The target is a hemerythrin domain-containing protein from an Acidimicrobiia bacterium, with the sequence: MDAIEVLKSDHDKARELFLEFRAASSDGDTEKMADVTERIFRELELHTEIEERVFYPAVKEAGGSELADQTDESNEEHHVVDVLMGEVRALDPSDDAYAAKMKVLIENVEHHASEEEKEMFPKVRNLFSDEKLSELGAALQREKQVVRVEKMTVEDLHEAAAQLEIDGRSGMNRSELASAVLGTLTGGSTENV

The starting design is a 63-residue minibinder: MTLDLQLLQKGDELYDEGYSLEEIEEALIEMVENSDEDDEYYGYYKDFVSAIVDYLRIKRENQ

Predicted starting complex, target first:
């Protein structure tokens, strides 16, 4: 997948989760609302992090002042999302204000995603060759695994290493576990020395 | 600062100052109308303001 396809796929996953949240909210199912909200936040945190680490720097370096301004604006929009996620986390899912704040968040995220797809992504597709977009897509996918592993506790890493059948995992510290899990998930040797 | 964040902060500010929800909504819509944002996004900003005001209404009811 090229970089634009990866990022649009992430936007579509979020849109599907927004539909699940709306259904749970309509049913008054607060346990389901809380579960879907955490899945939304996980997807948003992974998506915004890979954009900030990989996509926006590449676009800003290769693009002109207009694309530099657009990526800076996108980083500011990510800050809005972070603020809203924090406010939702401060509310009890059974509080009517929880669903109301989630509606504010969903409206903002959908607008940000749609704006990128309409304004930025066509310009980026014209900026880079198909080969460069494919390389960038692979880099985004690798960085998504890096971010996932960074967010794992030591307990999560042991569990992942056991499921992946990593030899010698019981003798590894957190850094060694993380490198081994990441290397297996990305289909190669880790570069950690 | 993005217009979205300006609307969120202004909504909270006016709420804390004791303005009515109608006055808050009017002020936030005026901010949208006076902004440089593309007219095609007006529908979004109107819905965003409505969501902010709905949140503030529920917050006040929970006092």
């Amino acid at each position: 997948m090229d970089a634009i396809e990866v990022l649009k796929s992430d936007h579509d996953k979020a849109r599907e989760l927004f539909l699940e949240f709306r259904a749970a909210s309509s049913d008054g199912d607060t346990e389901k609302m809380a579960d879907v909200t955490e899945r939304i936040f996980r997807e948003l945190e992974l998506h915004t992090e890979i954009e900030e680490r990989v996509f926006y720097p590449a676009v800003k370096e290769a693009g002109g002042s207009e694309l530099a301004d657009q990526t800076d604006e996108s980083n500011e929009e990510h800050h809005v999302v972070d603020v809203l996620m924090g406010e939702v986390r401060a509310l009890d899912p059974s509080d009517d204000a929880y669903a109301a704040k989630m509606k504010v968040l969903i409206e903002n995220v959908e607008h940000h995603a749609s704006e990128e797809e309409k304004e930025m992504f066509p310009k980026v597709r014209n900026l880079f060759s198909d080969e460069k977009l494919s390389e960038l897509g692979a880099a985004l996918q690798r960085e998504k695994q890096v971010v996932r592993v960074e967010k794992m506790t030591v307990e999560d890493l042991h569990e992942a290493a056991a499921q992946l059948e990593i030899d010698g995992r019981s003798g590894m510290n957190r850094s060694e576990l993380a490198s081994a899990v990441l290397g297996t998930l990305t289909g190669g040797s880790t570069e950690n020395v | 600062m993005t217009l979205d964040l300006q609307l969120l902060q202004k909504g909270d500010e006016l709420y804390d100052e004791g303005y009515s929800l109608e006055e808050i909504e009017e002020a936030l819509i005026e901010m949208v109308e006076n902004s440089d944002e593309d007219d095609e996004y007006y529908g979004y900003y109107k819905d965003f303001v409505s969501a902010i005001v709905d949140y503030l209404r529920i917050k006040r009811e929970n006092q």

The site is a largely helical face of the target, where acidic residues such as E76, E77 and E107 surround nonpolar V80, L84, A97, A100 and V104. The binder's N-terminus and first helix lie against the target from E76 to L84, while its third helix runs from D95 to K118. Residues numbered up to 63 are the binder's, and all higher numbers are the target's. Structures and effects on binding alike come from computational predictions of the interface, not from measurement.

## Trial 1: D4S and D47K

With D4S and D47K, the design is expected to be a stronger binder than the start. D4, in the first helix, sits near the target's like-charged E77, whereas serine hydrogen-bonds to E77 and keeps the bond to N108. In the third helix, lysine rests against E107 in place of another unfavorable aspartate. Relief of repulsion probably helps, though the two contributions cannot be separated. Both mutations are carried forward.

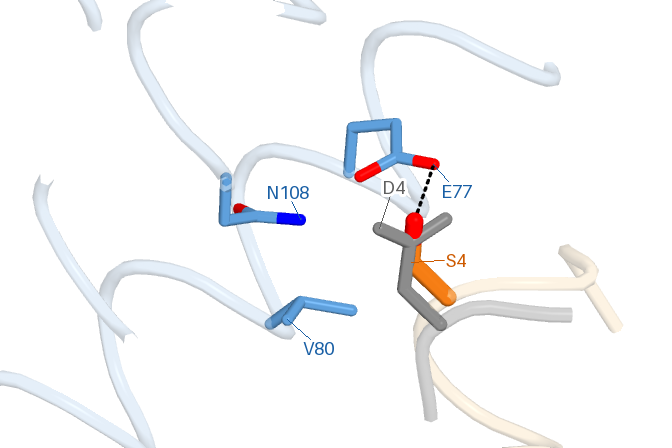
D4S is shown with the target's E77, V80 and N108, the old side chain in gray, the new in orange and target residues in blue. Here and below, any dashes link polar atoms that lie close in one sampled model; the description keeps to bonds found in a majority of the models.

## Trial 2: F48L and N62K

F48L and N62K give what is expected to be a much weaker binder than the best design so far. F48, midway along the third helix, lies against the target's V104 and N108, which the smaller leucine only grazes. K62 turns a hydrogen bond with D95 into a salt bridge. Lost packing is the more apparent cost, and neither mutation is kept.

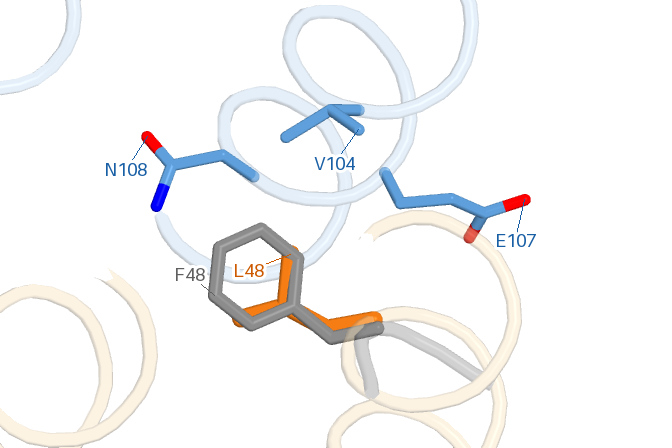
F48L is shown with the target's V104, E107 and N108.

## Trial 3: T2V and Y15F

A stronger binder is expected from T2V and Y15F. Near the N-terminus, valine gives up threonine's hydrogen bond to the target's E77, but keeps the backbone bond to E76 and nestles against E73, E76 and E77, whose carbon stems may suit a nonpolar group. Position 15 has no lasting target contact either way, although a subtler contribution cannot be excluded. Both mutations join the best design so far.

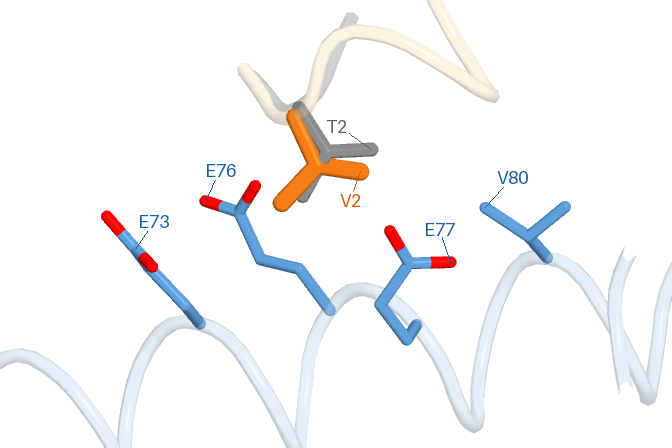
T2V appears beside the target's E73, E76, E77 and V80.

## Trial 4: E33D, K59L and N62R

The variant with E33D, K59L and N62R is expected to be a weaker binder and is set aside. Positions 33 and 59 make no consistent contact with the target before or after. Near the C-terminus, R62 replaces the hydrogen bond to D95 with a salt bridge, as lysine does in trial 2. These contacts do not explain the decline.

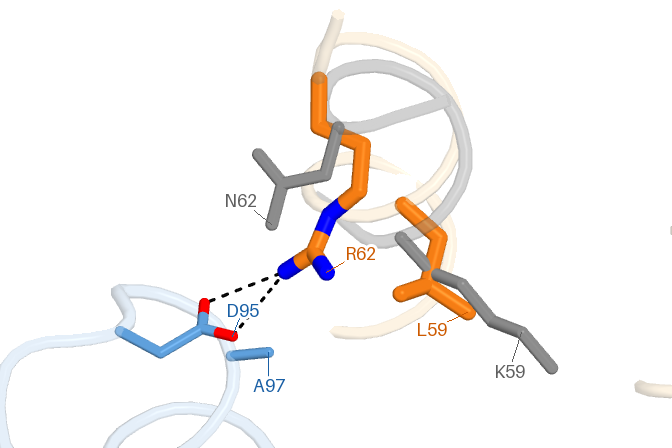
N62R and K59L are drawn with the target's D95 and A97.

## Trial 5: V2N, K47T and I58W

Together, V2N, K47T and I58W are expected to make a far weaker binder, and are discarded. No reliable bound arrangement emerges, so the new contacts are unknown. The mutations put a polar group among the target's E73, E76 and E77, remove the positive charge beside E107, and add a bulky ring where isoleucine meets D96 and A97. Any of these could contribute.

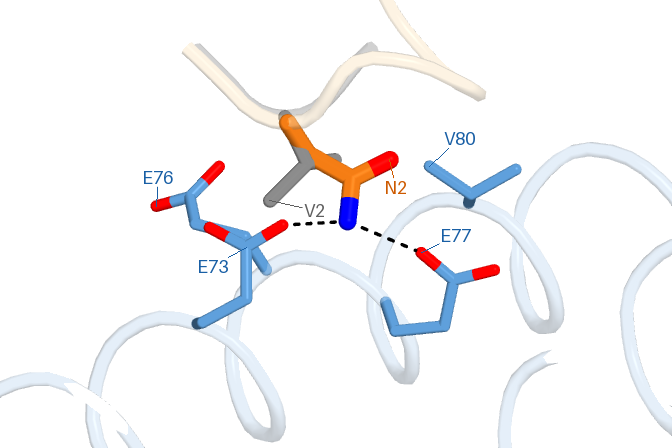
V2N is shown with the target's E73, E76, E77 and V80.

## Trial 6: E40L and I58M

E40L with I58M is expected to be a weaker binder, so the best design so far stands. In the third helix, L40 removes a negative charge near the target's E119 but finds no partner, and M58 touches D96 and A97 just as isoleucine does. The binder's S4 also loses its hydrogen bond to E77. That loss, or methionine's greater length and flexibility, may outweigh the reduced repulsion.

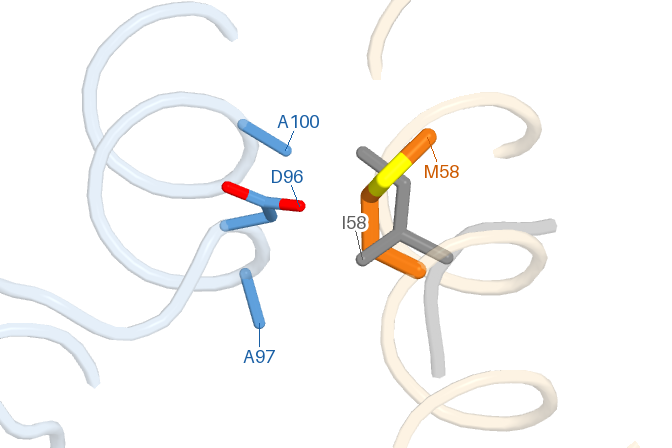
I58M is drawn beside the target's D96, A97 and A100.

## Trial 7: E37L and Y55E

The design carrying E37L and Y55E is expected to be a much weaker binder and is dropped. Its placement on the target is uncertain. E37L removes a loop charge near the target's E115, which should be harmless electrostatically. Y55E, however, substitutes a carboxylate for the ring covering A97, A100 and K101, plausibly a poor match for the two alanines.

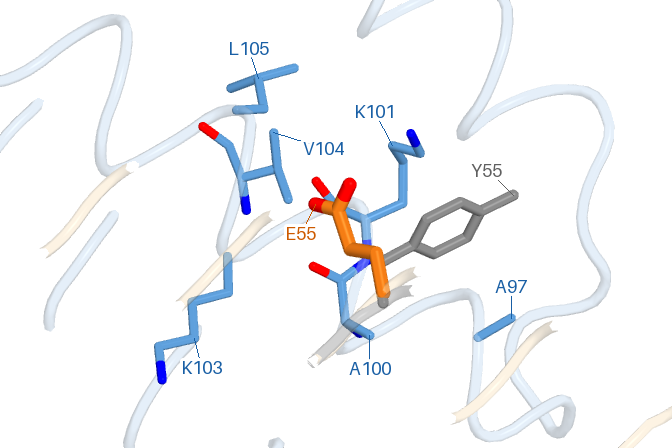
Y55E is shown near the target's A97, A100, K101 and V104, with the variant laid onto the earlier design's pose.

## Trial 8: Y41Q and F48L

A far weaker binder is expected when Y41Q accompanies F48L, and neither is retained. Early in the third helix, Y41 lies against the target's H111, E115 and E119 and hydrogen-bonds to E119. Glutamine still touches E115 but bonds to H111 and S114 instead. L48 loses contact with V104. Two large setbacks now share F48L, which suggests that the ring matters, although neither trial isolates it.

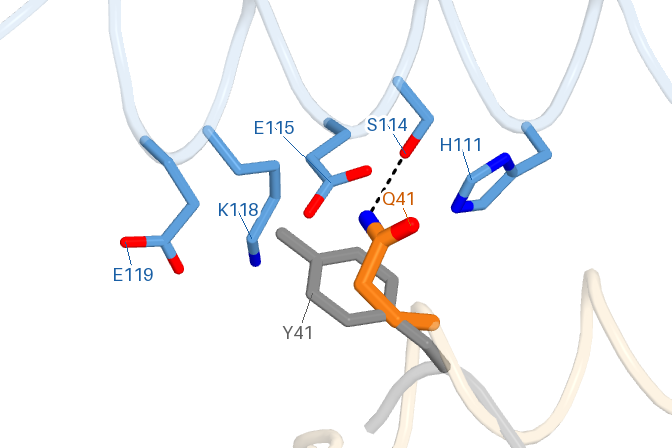
Y41Q appears with the target's H111, S114, E115, K118 and E119.

## Trial 9: A51D, D54Y and I58Y

A51D, D54Y and I58Y yield a design expected to be a much weaker binder, and all are rejected. The binder shifts on the target. A51, which fits against K103 and V104, becomes an aspartate that pairs with K101 but approaches the like-charged E87. Y54 exchanges a salt bridge with K103 for contact with A97, Y58 moves to A90 and L91, and the binder's L8 leaves L84. The original arrangement apparently cannot accommodate these larger side chains together.

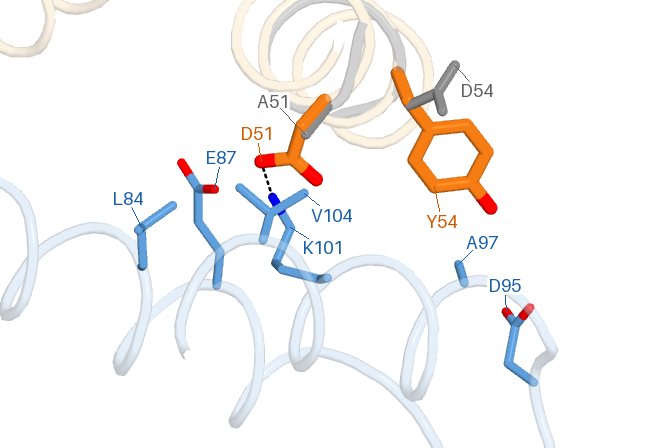
A51D and D54Y are shown with the target's E87, A97, K101 and V104, with the old binder laid onto the new pose.

## Trial 10: M1F and Y55K

With M1F and Y55K, the design is expected to be a far weaker binder and is not kept. It adopts no dependable position on the target. M1 only brushes the target's E76, whereas Y55 covers A97, A100 and K101, making Y55K the likelier cause. Lysine removes the ring and could bring a positive charge close to K101.

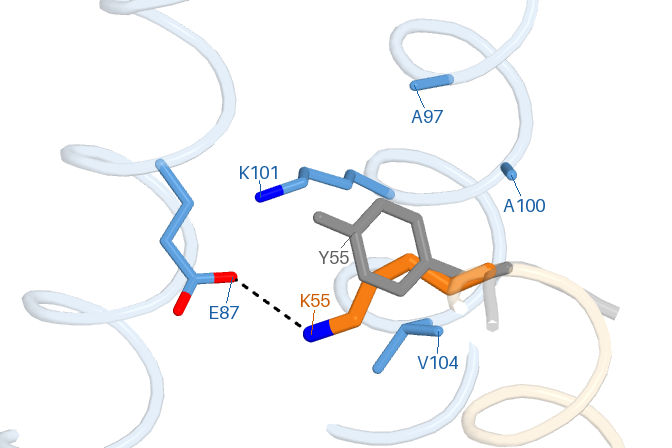
Y55K is drawn with the target's A97, A100, K101 and V104.

## Trial 11: Y44F and I58K

Y44F and I58K are expected to produce a much weaker binder, leaving the best design so far unchanged. The modelled complex is too uncertain to read. Y44 rests on the target's H111 and S114 and hydrogen-bonds to S114, which phenylalanine's ring cannot do. Lysine at 58 might complement D96, but replaces a branched nonpolar group beside A97. Either change could be responsible.

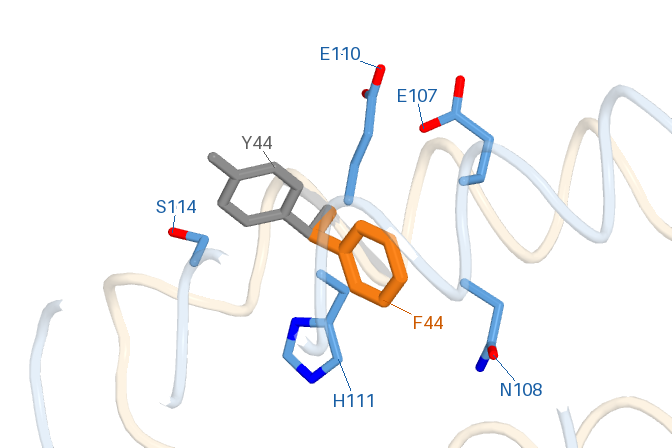
Y44F is shown with the target's E110, H111 and S114, with the variant laid onto the earlier design's pose.

## Trial 12: V2A and Y45T

The pairing of V2A and Y45T is expected to be a far weaker binder and is discarded. A2 keeps the backbone bond to the target's E76 and the contact with E77, but no longer packs against E73 or E76. In the third helix, T45 preserves tyrosine's hydrogen bond to H111 without its packing. Since both bonds survive, the loss probably reflects reduced surface contact.

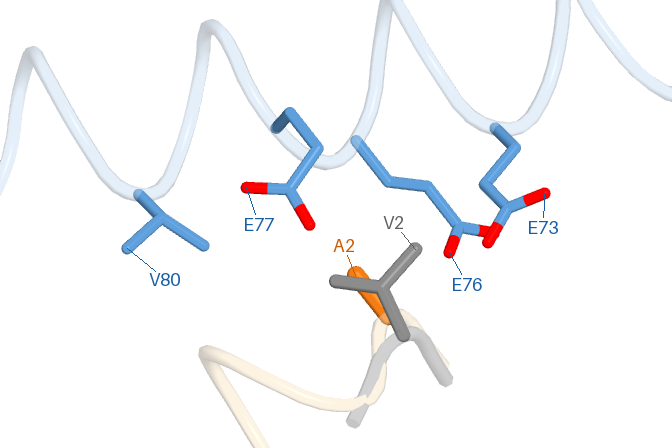
V2A appears beside the target's E73, E76, E77 and V80.

## Trial 13: S4H and Y55M

A much weaker binder is expected from S4H and Y55M, which are not carried forward. No convincing binding mode is found. Histidine may be too large where serine bonds to the target's E77 and N108, and methionine lacks the flat ring that covers A97, A100 and K101. Acidic, basic and nonpolar replacements of Y55 have now all accompanied large predicted losses, always alongside another mutation.

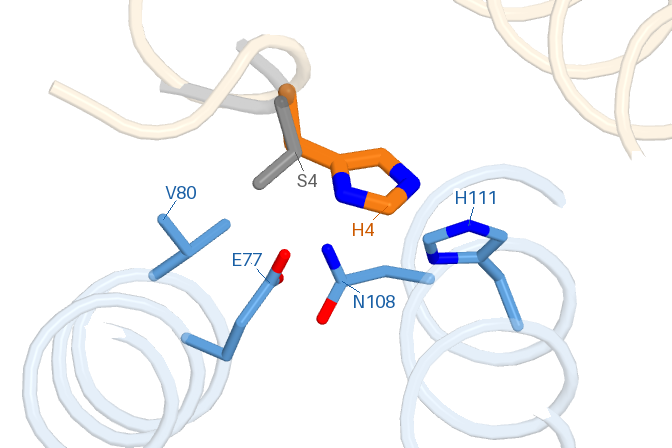
S4H is shown with the target's E77, V80, N108 and H111.

## Trial 14: S4F and Y44W

S4F combined with Y44W is expected to be a far weaker binder and is set aside. F4 reaches the target's V80 and H111 but forfeits serine's hydrogen bonds. W44 lies against E110 and H111 without tyrosine's bond to S114. The binder's V2 also loses its hold on E76 and E77, suggesting that the extra bulk displaces the N-terminus.

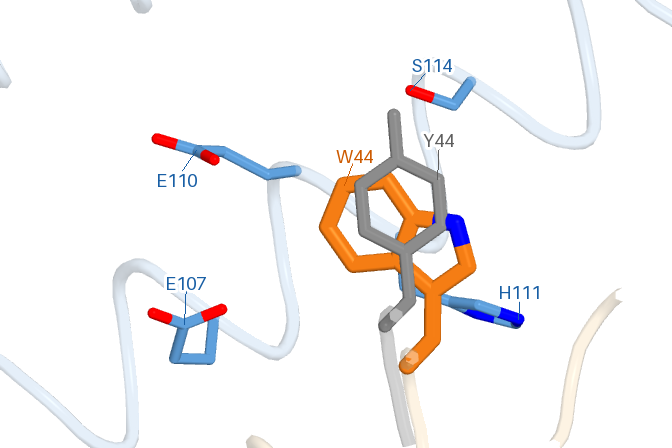
Y44W is drawn with the target's E107, E110, H111 and S114.

## Trial 15: L5M and N62D

After L5M and N62D, the design is expected to be a weaker binder, and both are dropped. In the first helix, methionine touches the target's V80 as leucine does. D62 replaces the hydrogen bond to D95 with a like-charge encounter. Repulsion could contribute, but positive residues here also appear in unfavorable variants, so charge alone is an incomplete explanation.

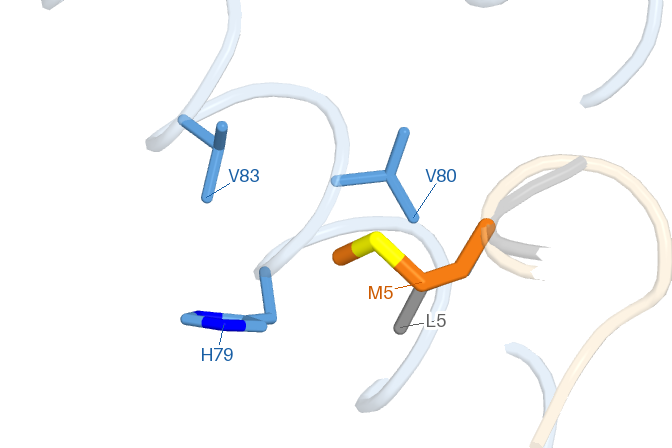
L5M appears with the target's H79, V80 and V83.

## Trial 16: V2T and S4Y

V2T and S4Y give a design expected to be a much weaker binder, so neither is adopted. Its bound position cannot be established. Threonine at position 2 is compatible with the interface in earlier designs, which directs suspicion toward S4Y. Like histidine and phenylalanine, tyrosine probably overfills the space by the target's E77 and N108.

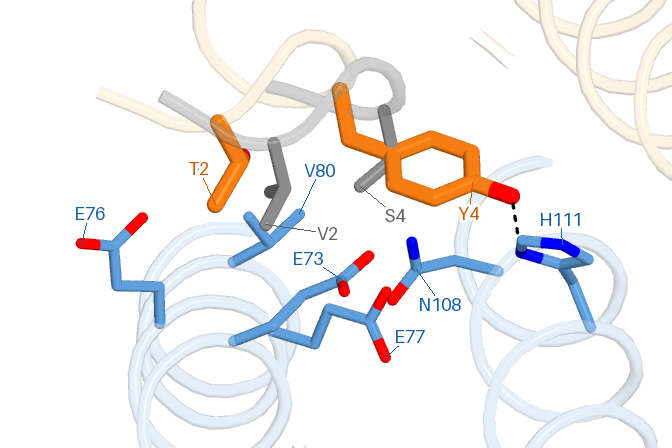
V2T and S4Y are shown with the target's E73, E76, E77, V80, N108 and H111.

## Trial 17: Y41F and K47L

The variant with Y41F and K47L is expected to be a far weaker binder and is rejected. F41 loses contact with the target's H111 and the hydrogen bond to E119, lying instead against E115, K118 and E119. L47 still touches E107 but offers it no opposite charge. That missing charge may matter, though the modest contact changes hardly account for so large a drop.

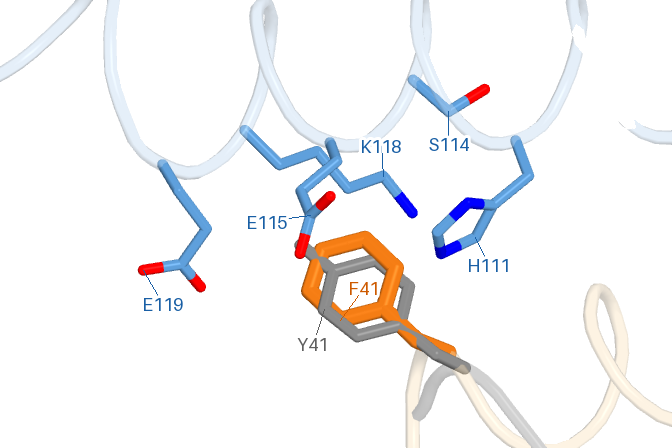
Y41F is drawn with the target's H111, S114, E115, K118 and E119.

## Trial 18: Y41M, I58V and E61R

With Y41M, I58V and E61R, the design is expected to be a stronger binder, and all three are kept. M41 settles against the target's S114, E115 and K118, so tyrosine's bond to E119 appears dispensable. The smaller V58 maintains contact with D96 and A97. Near the C-terminus, R61 forms a salt bridge with D96 where glutamate has no steady partner, and the binder's D38 gains another with K118. These charge pairs plausibly help, but no single mutation can be credited.

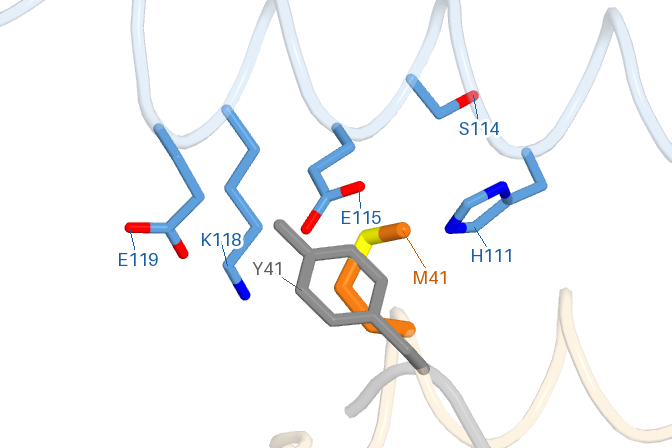
Y41M is shown with the target's H111, S114, E115, K118 and E119.

## The resulting design

The best design overall comes from trial 18 and carries T2V, D4S, Y15F, Y41M, D47K, I58V and E61R. It is expected to be a far stronger binder than the start, and its interface is predicted with confidence.

Its sequence is: MVLSLQLLQKGDELFDEGYSLEEIEEALIEMVENSDEDDEMYGYYKKFVSAIVDYLRVKRRNQ

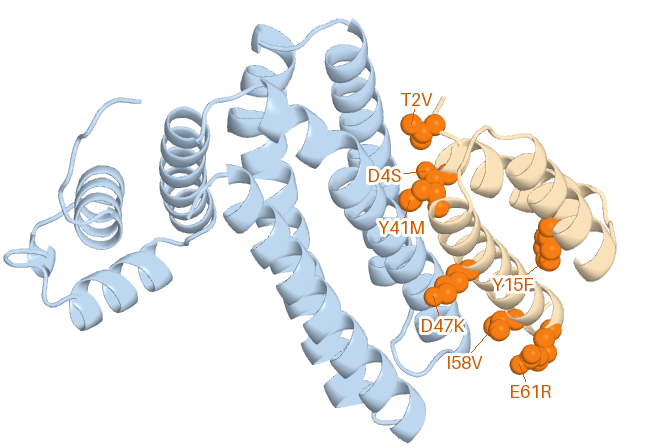
The whole final complex is shown with the target in pale blue, the binder in pale orange and the side chains that differ from the start as orange spheres.

## What the target favors

Because mutations are always tested in combination, preferences at individual positions remain inferences. At the binder's N-terminal end, the predictions favor valine at position 2 against the target's E73, E76 and E77, a small hydrogen-bonding serine at 4, and leucines at 5 and 8 over V80 and L84.

Along the third helix, they favor aromatic residues: Y44 and Y45 around the target's H111, with Y44 bonding to S114, F48 on V104, and Y55 over A100 and K101. Flexible methionine suits position 41, while compact nonpolar residues suit 51 and 58. Charges are best matched locally, with the binder's K47 beside E107, R61 with D96, D54 with K103 and D38 with K118. Neutral asparagine is preferred at 62.

The predictions argue against rings at position 4, long or bulky residues at 58, acidic residues facing the target's E77 or E107, and replacement of the aromatics at 44, 45, 48 and 55. An added salt bridge does not by itself ensure a predicted gain, particularly when nonpolar packing is lost elsewhere.